# Designing a nanobody against PuuR

A small helical protein with many charged side chains poses a chemical problem: a binder must find surface to bury while replacing the water that polar groups give up. Here the target is the helix-turn-helix transcriptional regulator PuuR from the Terrabacteria group. All structures and binding effects are computed predictions, not measurements.

Target: MRVEEYIPLRITELCEKRGYTKYRLSQLTDMSQTALANIINQKSVPTVVTLERICKAFGITLAQFFTEDGGRLNLTEEQNETLEIWDGLETKEREIFLSFIRSLKK

Starting nanobody: EVQLVESGGGLVQPGGSLRLSCAASGGTSNSNIMGWFRQAPGKEREFVAAINLKFDSTAYADSVKGRFTISADNSKNTAYLQMNSLKPEDTAVYYCAKGFSLGSPDWGQGTLVTVSS

A model of the two together, with the target as the first chain:
């Protein structure tokens, strides 16, 4: 699959995962809806800089944008929930959590 | 396991049309992207077209733009490929695929399209 075929499909897939509409993505990227639609409909190929702005709206890096959701990113529902909880913890809370989990391994 | 069943292949004259269908059943997929690849004898499998079922977004290989149209019926979990202005170089086994953006695609069995005088 060529990059110009992959980019529009990957953007729409990320929108689905985040619950974003095309309009919401245009707001988050500060792009016109027309410019975004041209990228999504394979009418234009974004520059690397433009693609980076889109990735920032999704909270990912350029590298993550091109990484297929293979085995490393195919987490179970419980594993995803654990990461969401982790992301919401403060530094002190994370330390307590890790200490507890490590004690279970002993 | 997701099962993909293609239909609609056959023999057609140059300039003719065919409509392929791919019905997905079973399993849960992490991707709403369905698509078509094709493999001619002695060649590698190549991308043809894809649609995001939820976002109604499409992508096409340059070789088929303007001639092929992909569409979907979400209620039937089915993708369609309308192939117009067919050329002999479109002769191939056409494979339906799902989850190919996730690095582990599910493949159908394939349906043969032959474009010949």
């Amino acid at each position: 699959m060529r990059v110009e075929e992959y980019i529009p499909l990957r953007i729409t897939e990320l929108c689905e995962k985040r619950g974003y509409t095309k309009y919401r993505l245009s707001q988050l990227t500060d792009m016109s809806q027309t410019a975004l639609a041209n990228i999504i409909n394979q009418k234009s190929v974004p520059t690397v800089v433009t693609l980076e702005r889109i990735c920032k709206a999704f909270g990912i890096t350029l590298a993550q944008f091109f990484t297929e959701d293979g085995g490393r990113l195919n987490l179970t529902e419980e594993q995803n929930e654990t990461l969401e909880i982790w992301d919401g913890l403060e530094t002190k809370e994370r330390e307590i959590f890790l200490s507890f989990i490590r004690s279970l391994k002993k | 396991e997701v099962q993909l069943v293609e239909s609609g292949g056959g023999l057609v004259q140059p300039g003719g049309s065919l409509r392929l269908s791919c019905a997905a059943s079973g399993g849960t997929s992490n991707s709403n992207i369905m698509g078509w690849f094709r493999q001619a004898p002695g060649k590698e499998r190549e991308f043809v077209a894809a649609i995001n079922l939820k976002f109604d977004s499409t992508a096409y290989a340059d070789s088929v733009k303007g001639r092929f149209t992909i569409s979907a019926d979400n209620s039937k979990n089915t993708a369609y490929l309308q192939m117009n202005s067919l050329k002999p170089e479109d002769t191939a086994v056409y494979y339906c695929a799902k989850g190919f953006s996730l690095g582990s695609p599910d493949w159908g069995q394939g349906t043969l399209v032959t474009v010949s005088s």

Numbering is sequential along each chain, without an antibody scheme. Each round swaps nanobody residues in the template, the best design so far.

## The CDR loops

Round 1 tries S57T in CDR2 and G103S in CDR3. The starting design has no reliable pose, so neither old residue has known partners. The predicted result is a setback. No pose settles, leaving no contacts to explain it.

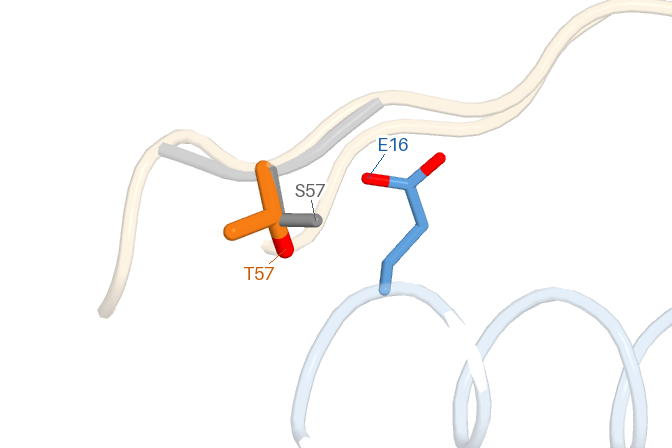
S57T near target E16, old binder laid onto the new pose, with old side chains gray, new ones orange and target residues blue. Each close-up shows one of several predicted models, with close polar atoms joined by dashes; the text goes by what most predictions agree on, which may be fewer bonds.

Round 2 makes N52I and F100K, again without known contacts. With these swaps, predicted binding appears diminished. The pose remains uncertain and offers no explanation.

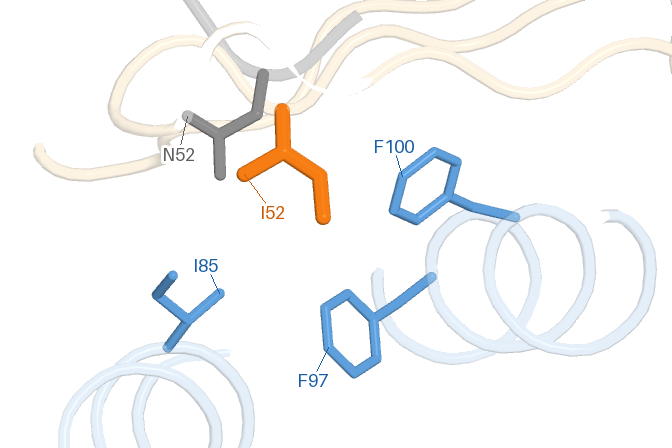
N52I with target I85, F97 and F100, old binder laid onto the new pose.

Round 3 combines S31N in CDR1, L53A and L102I, at positions with no established partners. Engagement is predicted to improve, and this becomes the template. I102 packs against target E13 and hydrogen-bonds to it through its backbone, N31 grazes target E16, and A53 has no stable partner. The CDR3 foothold may help, but no swap is isolated.

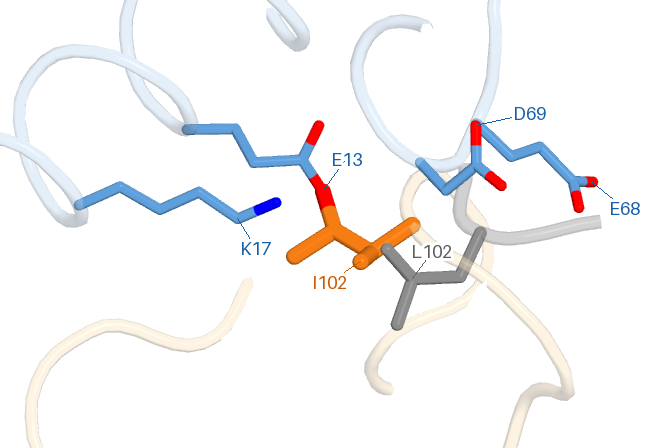
L102I with target E13, K17, E68 and D69.

Round 4 makes T58Y and S101R. T58 only brushes target I40, N41 and Q42, while S101 hydrogen-bonds to target E13. Estimated affinity exceeds the template's, so both are kept. Y58 pairs backbones with target I40 and lies against N41. R101 forms a salt bridge with target E13 and packs on E68, probably offsetting repulsion from nearby R10. Binder F100 gains packing against target Y6, R10 and E13, although I102 loses its packing and D56 its bond to target N41.

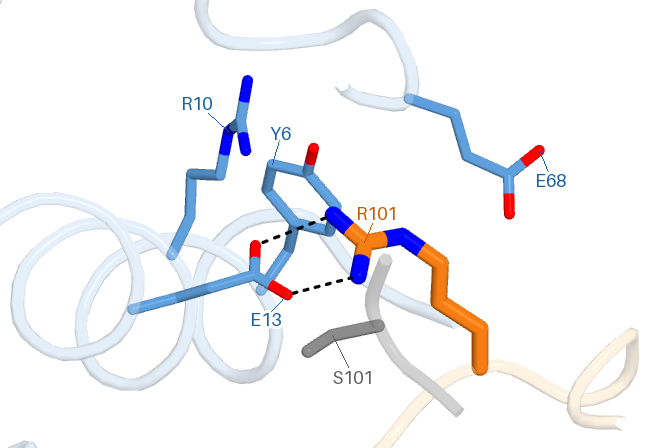
S101R with target Y6, R10, E13 and E68.

Round 5 pairs K54S with G103S. K54 skims target E16, and G103 has no lasting contact. The prediction is an improvement, and both carry forward. S54 has no steady partner, but S103 hydrogen-bonds to target E68, and binder D56 gains a salt bridge with target K22. Either could contribute. G103S also featured in round 1's setback, so context may matter.

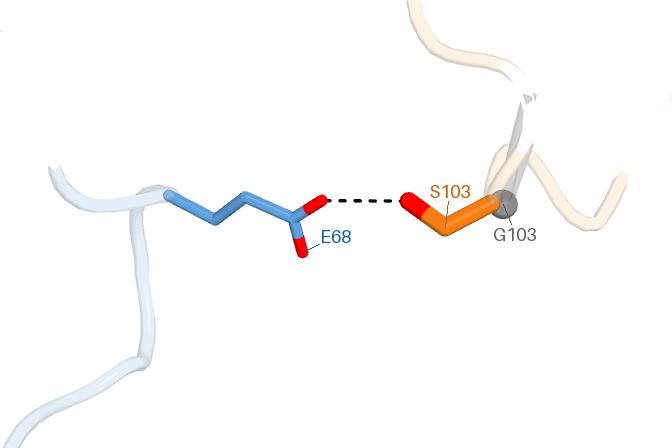
G103S with target E68.

## CDR2 and CDR3 along the first helix

Round 6 tries N52G and A59P. N52 hydrogen-bonds to target T12 and E16, and A59 rests against target E5 and L9. Modelled binding appears sharply diminished, with no dependable pose. Glycine removes the bonding amide and proline constrains the backbone, and either could unseat CDR2.

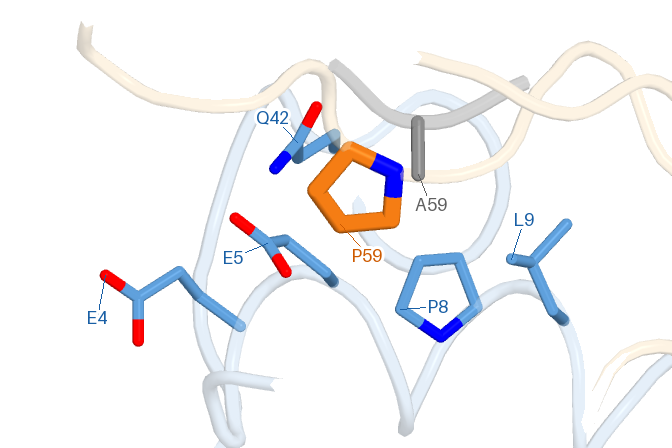
A59P with target E4, E5, P8, L9 and Q42, variant laid onto the earlier pose.

Round 7 makes D56Q and Y58W. D56 forms a salt bridge with target K22, while Y58 holds target I40 and N41. Engagement is expected to be enhanced, and the template takes both. Q56 hydrogen-bonds to K22 instead. W58 keeps the tyrosine's contacts and adds a bond to the N41 backbone, a plausible but unisolated source of the gain.

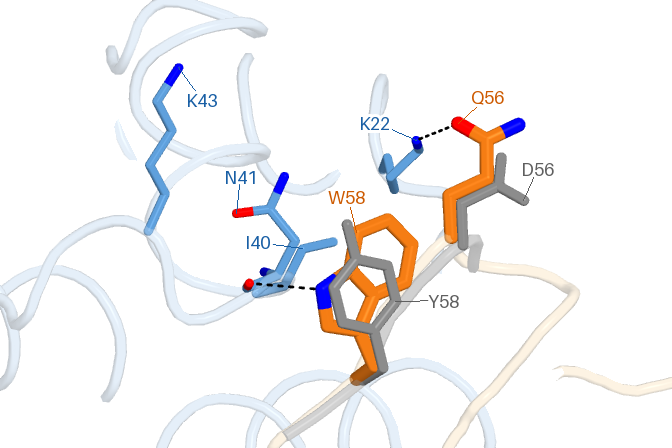
Y58W and D56Q with target K22, I40, N41 and K43.

Round 8 introduces F100K and R101P. F100 covers target M1, Y6, L9, R10 and E13, and R101 pairs with E13. Estimated affinity falls far below the template's. K100 forms a salt bridge with target D69, P101 packs against target L9 and E13, and binder D62 loses its salt bridge to target R2. The new contacts probably cannot replace a buried ring and arginine's charge pair.

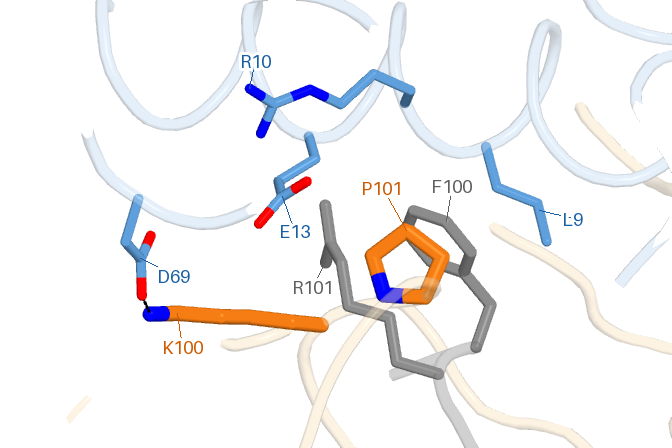
F100K and R101P with target L9, R10, E13 and D69, old binder laid onto the new pose.

## Around target E16 and K22

Round 9 combines F55G, W58L and S103A. F55 spreads over target T12, C15, E16, T21 and K22, W58 holds target I40 and N41, and S103 now only grazes target E68. The prediction is a large setback, without a reliable pose. Losing two aromatic rings is the likeliest cause.

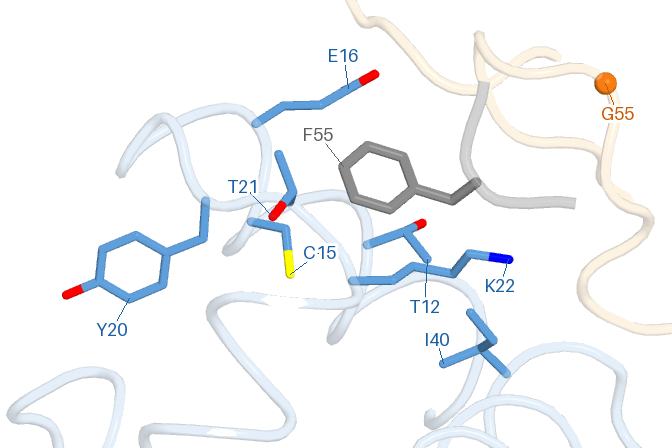
F55G with target T12, C15, E16, Y20, T21, K22 and I40, variant laid onto the earlier pose.

Round 10 tries N32M and A59Y. N32 hydrogen-bonds to target E16, and A59 sits against target E5 and L9. Predicted binding appears much weaker. M32 touches E16 without bonding, while Y59 reaches target P8, L9, Q42 and the I40 backbone. Binder N52, F55 and Q56 each lose a contact, suggesting that the bulky tyrosine displaces CDR2, though the missing amide may matter too.

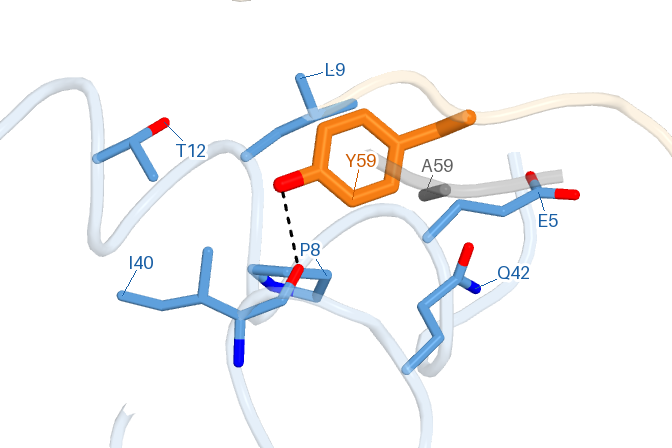
A59Y with target E5, P8, L9, T12, I40 and Q42.

Round 11 makes F55Y and S103K. F55 occupies the patch between target T12 and K22, and S103 brushes target E68. Engagement is predicted to be preserved, and the template stays. Y55 keeps the packing and trades a backbone bond to K22 for a bond to the target Y20 backbone. K103 hardly reaches E68. The shared ring probably explains the similarity.

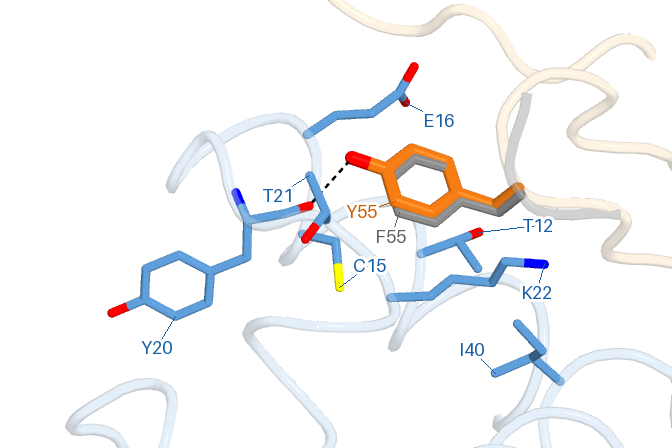
F55Y with target T12, C15, E16, Y20, T21, K22 and I40.

Round 12 pairs N32R with S103G, replacing the amide bonded to target E16 and the serine skimming target E68. Estimated affinity is far lower than the template's. Both new residues bond to those partners through their backbones, R32 forms no salt bridge, and binder S57 loses its packing on target T12. As in round 10, asparagine's short polar side chain may be missed.

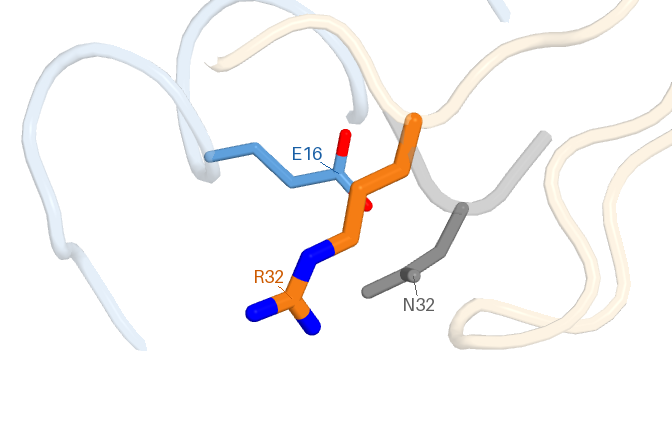
N32R with target E16.

## The aromatic positions and their neighbours

Round 13 combines F55Y, S57T and W58V. F55 fills its patch, S57 contacts target T12 and I40, and W58 holds I40 and N41. The predicted outcome is a large setback. Y55 retains only target T12 and E16, T57 moves to target P8 and L9, and V58 bonds to target Q42. Binder F47 and A50 lose L9. Since round 11 tolerates Y55, the other swaps are the likelier culprits.

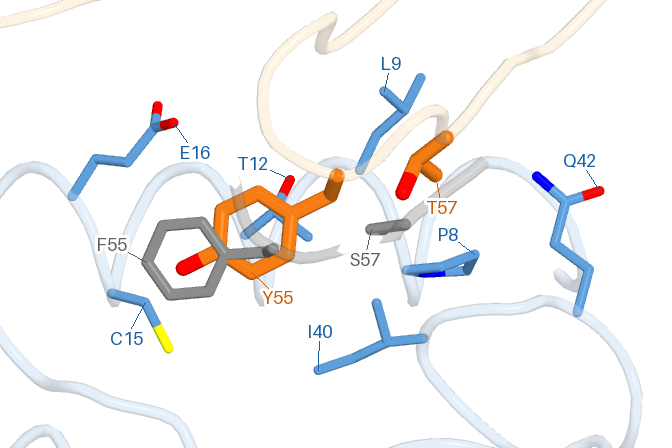
F55Y and S57T with target P8, L9, T12, C15, E16, I40 and Q42.

Round 14 tries N52I and W58I, replacing the partners of target T12 and E16 and of target I40 and N41. Computed binding appears greatly diminished, and no pose settles. Isoleucine supplies neither asparagine's hydrogen bonds nor tryptophan's flat face, and either loss could be responsible.

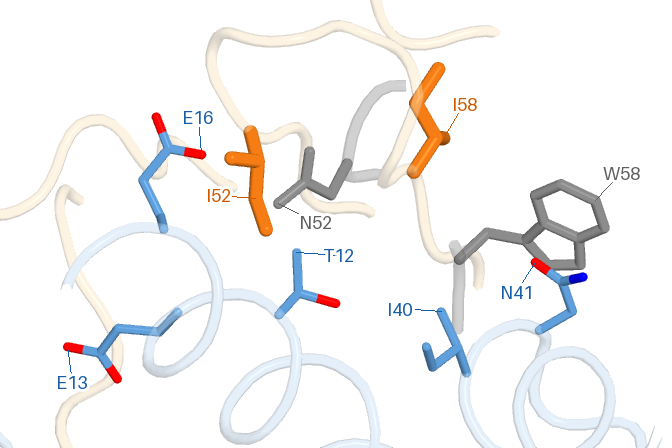
N52I and W58I with target T12, E13, E16, I40 and N41.

Round 15 makes N31Y and R101Q. N31 grazes target E16, and R101 pairs with target E13. Engagement is expected to be impaired. Y31 packs against target E13 and K17, but Q101 only skims target E13, E68 and D69. The lost salt bridge probably outweighs the added packing.

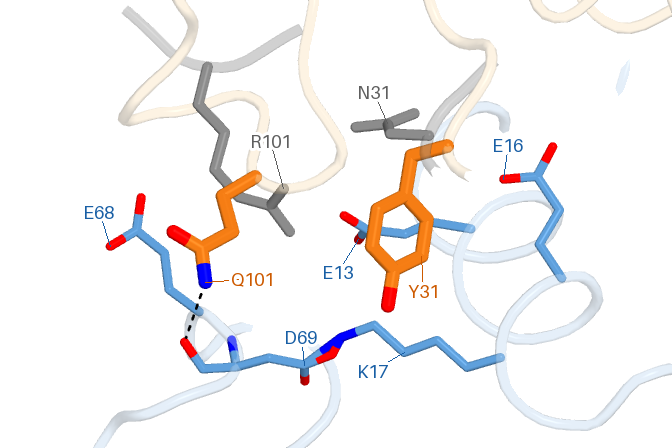
R101Q and N31Y with target E13, E16, K17, E68 and D69, old binder laid onto the new pose.

Round 16 makes F55W and F100L, changing the rings over target T12 to K22 and target M1 to E13. Estimated affinity is lower than the template's. W55 adds packing on target Y20 and a bond to E16, but binder Q56 and S57 lose contacts. L100 no longer reaches M1 or E13. A crowded 55 or an undersized 100 could explain the decline.

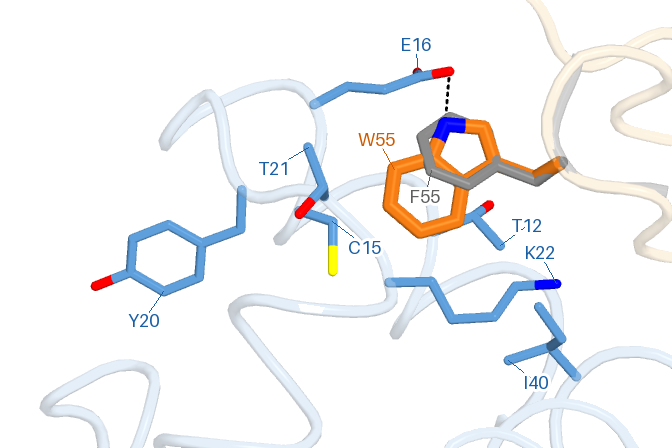
F55W with target T12, C15, E16, Y20, T21, K22 and I40, old binder laid onto the new pose.

Round 17 pairs F55W with Q56D, replacing two residues that both bond to target K22. The prediction is a large setback. W55 extends to target I40, D56 only brushes target I40 and N41, and binder F47 and A50 lose target L9. D56 reaches K22 in an earlier template, so the larger neighbouring ring may be shifting the loop.

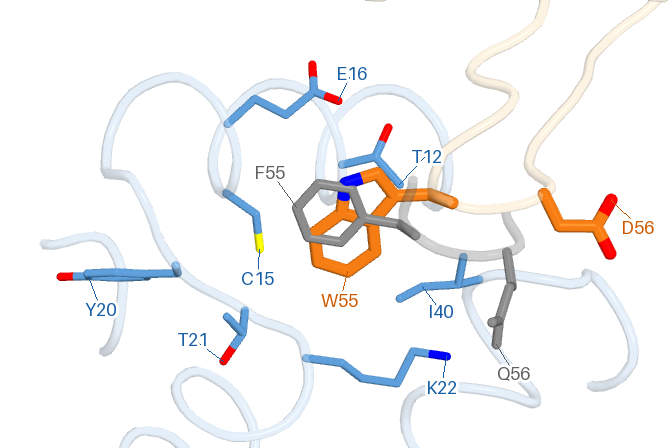
F55W and Q56D with target T12, C15, E16, Y20, T21, K22 and I40.

## What the site favors

The best design comes from round 7 and carries S31N, L53A, K54S, D56Q, T58W, S101R, L102I and G103S. It is predicted to bind far better than the start, with a confidently modelled interface.

Final nanobody: EVQLVESGGGLVQPGGSLRLSCAASGGTSNNNIMGWFRQAPGKEREFVAAINASFQSWAYADSVKGRFTISADNSKNTAYLQMNSLKPEDTAVYYCAKGFRISSPDWGQGTLVTVSS

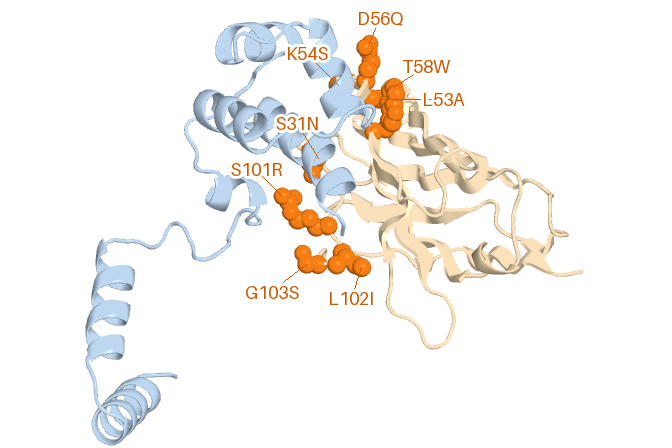
The final complex, target pale blue and binder pale orange, with changed side chains as orange spheres.

Because swaps come in groups, individual preferences are inferences. The predictions favor three aromatic anchors on the binder: phenylalanine or tyrosine at 55 between target T12 and K22, tryptophan at 58 beside target I40 and N41, and phenylalanine at 100 over target Y6, L9 and R10. Binder I33, F47 and A50 complete the packing around L9.

Around these, they favor asparagines at 32 and 52 for target E16, glutamine at 56 for target K22, arginine at 101 for target E13, and small residues at 57 and 59. They disfavor designs that replace an anchor with a non-aromatic residue, enlarge 55 to tryptophan, put proline or bulk at 59, or give up either asparagine or the arginine.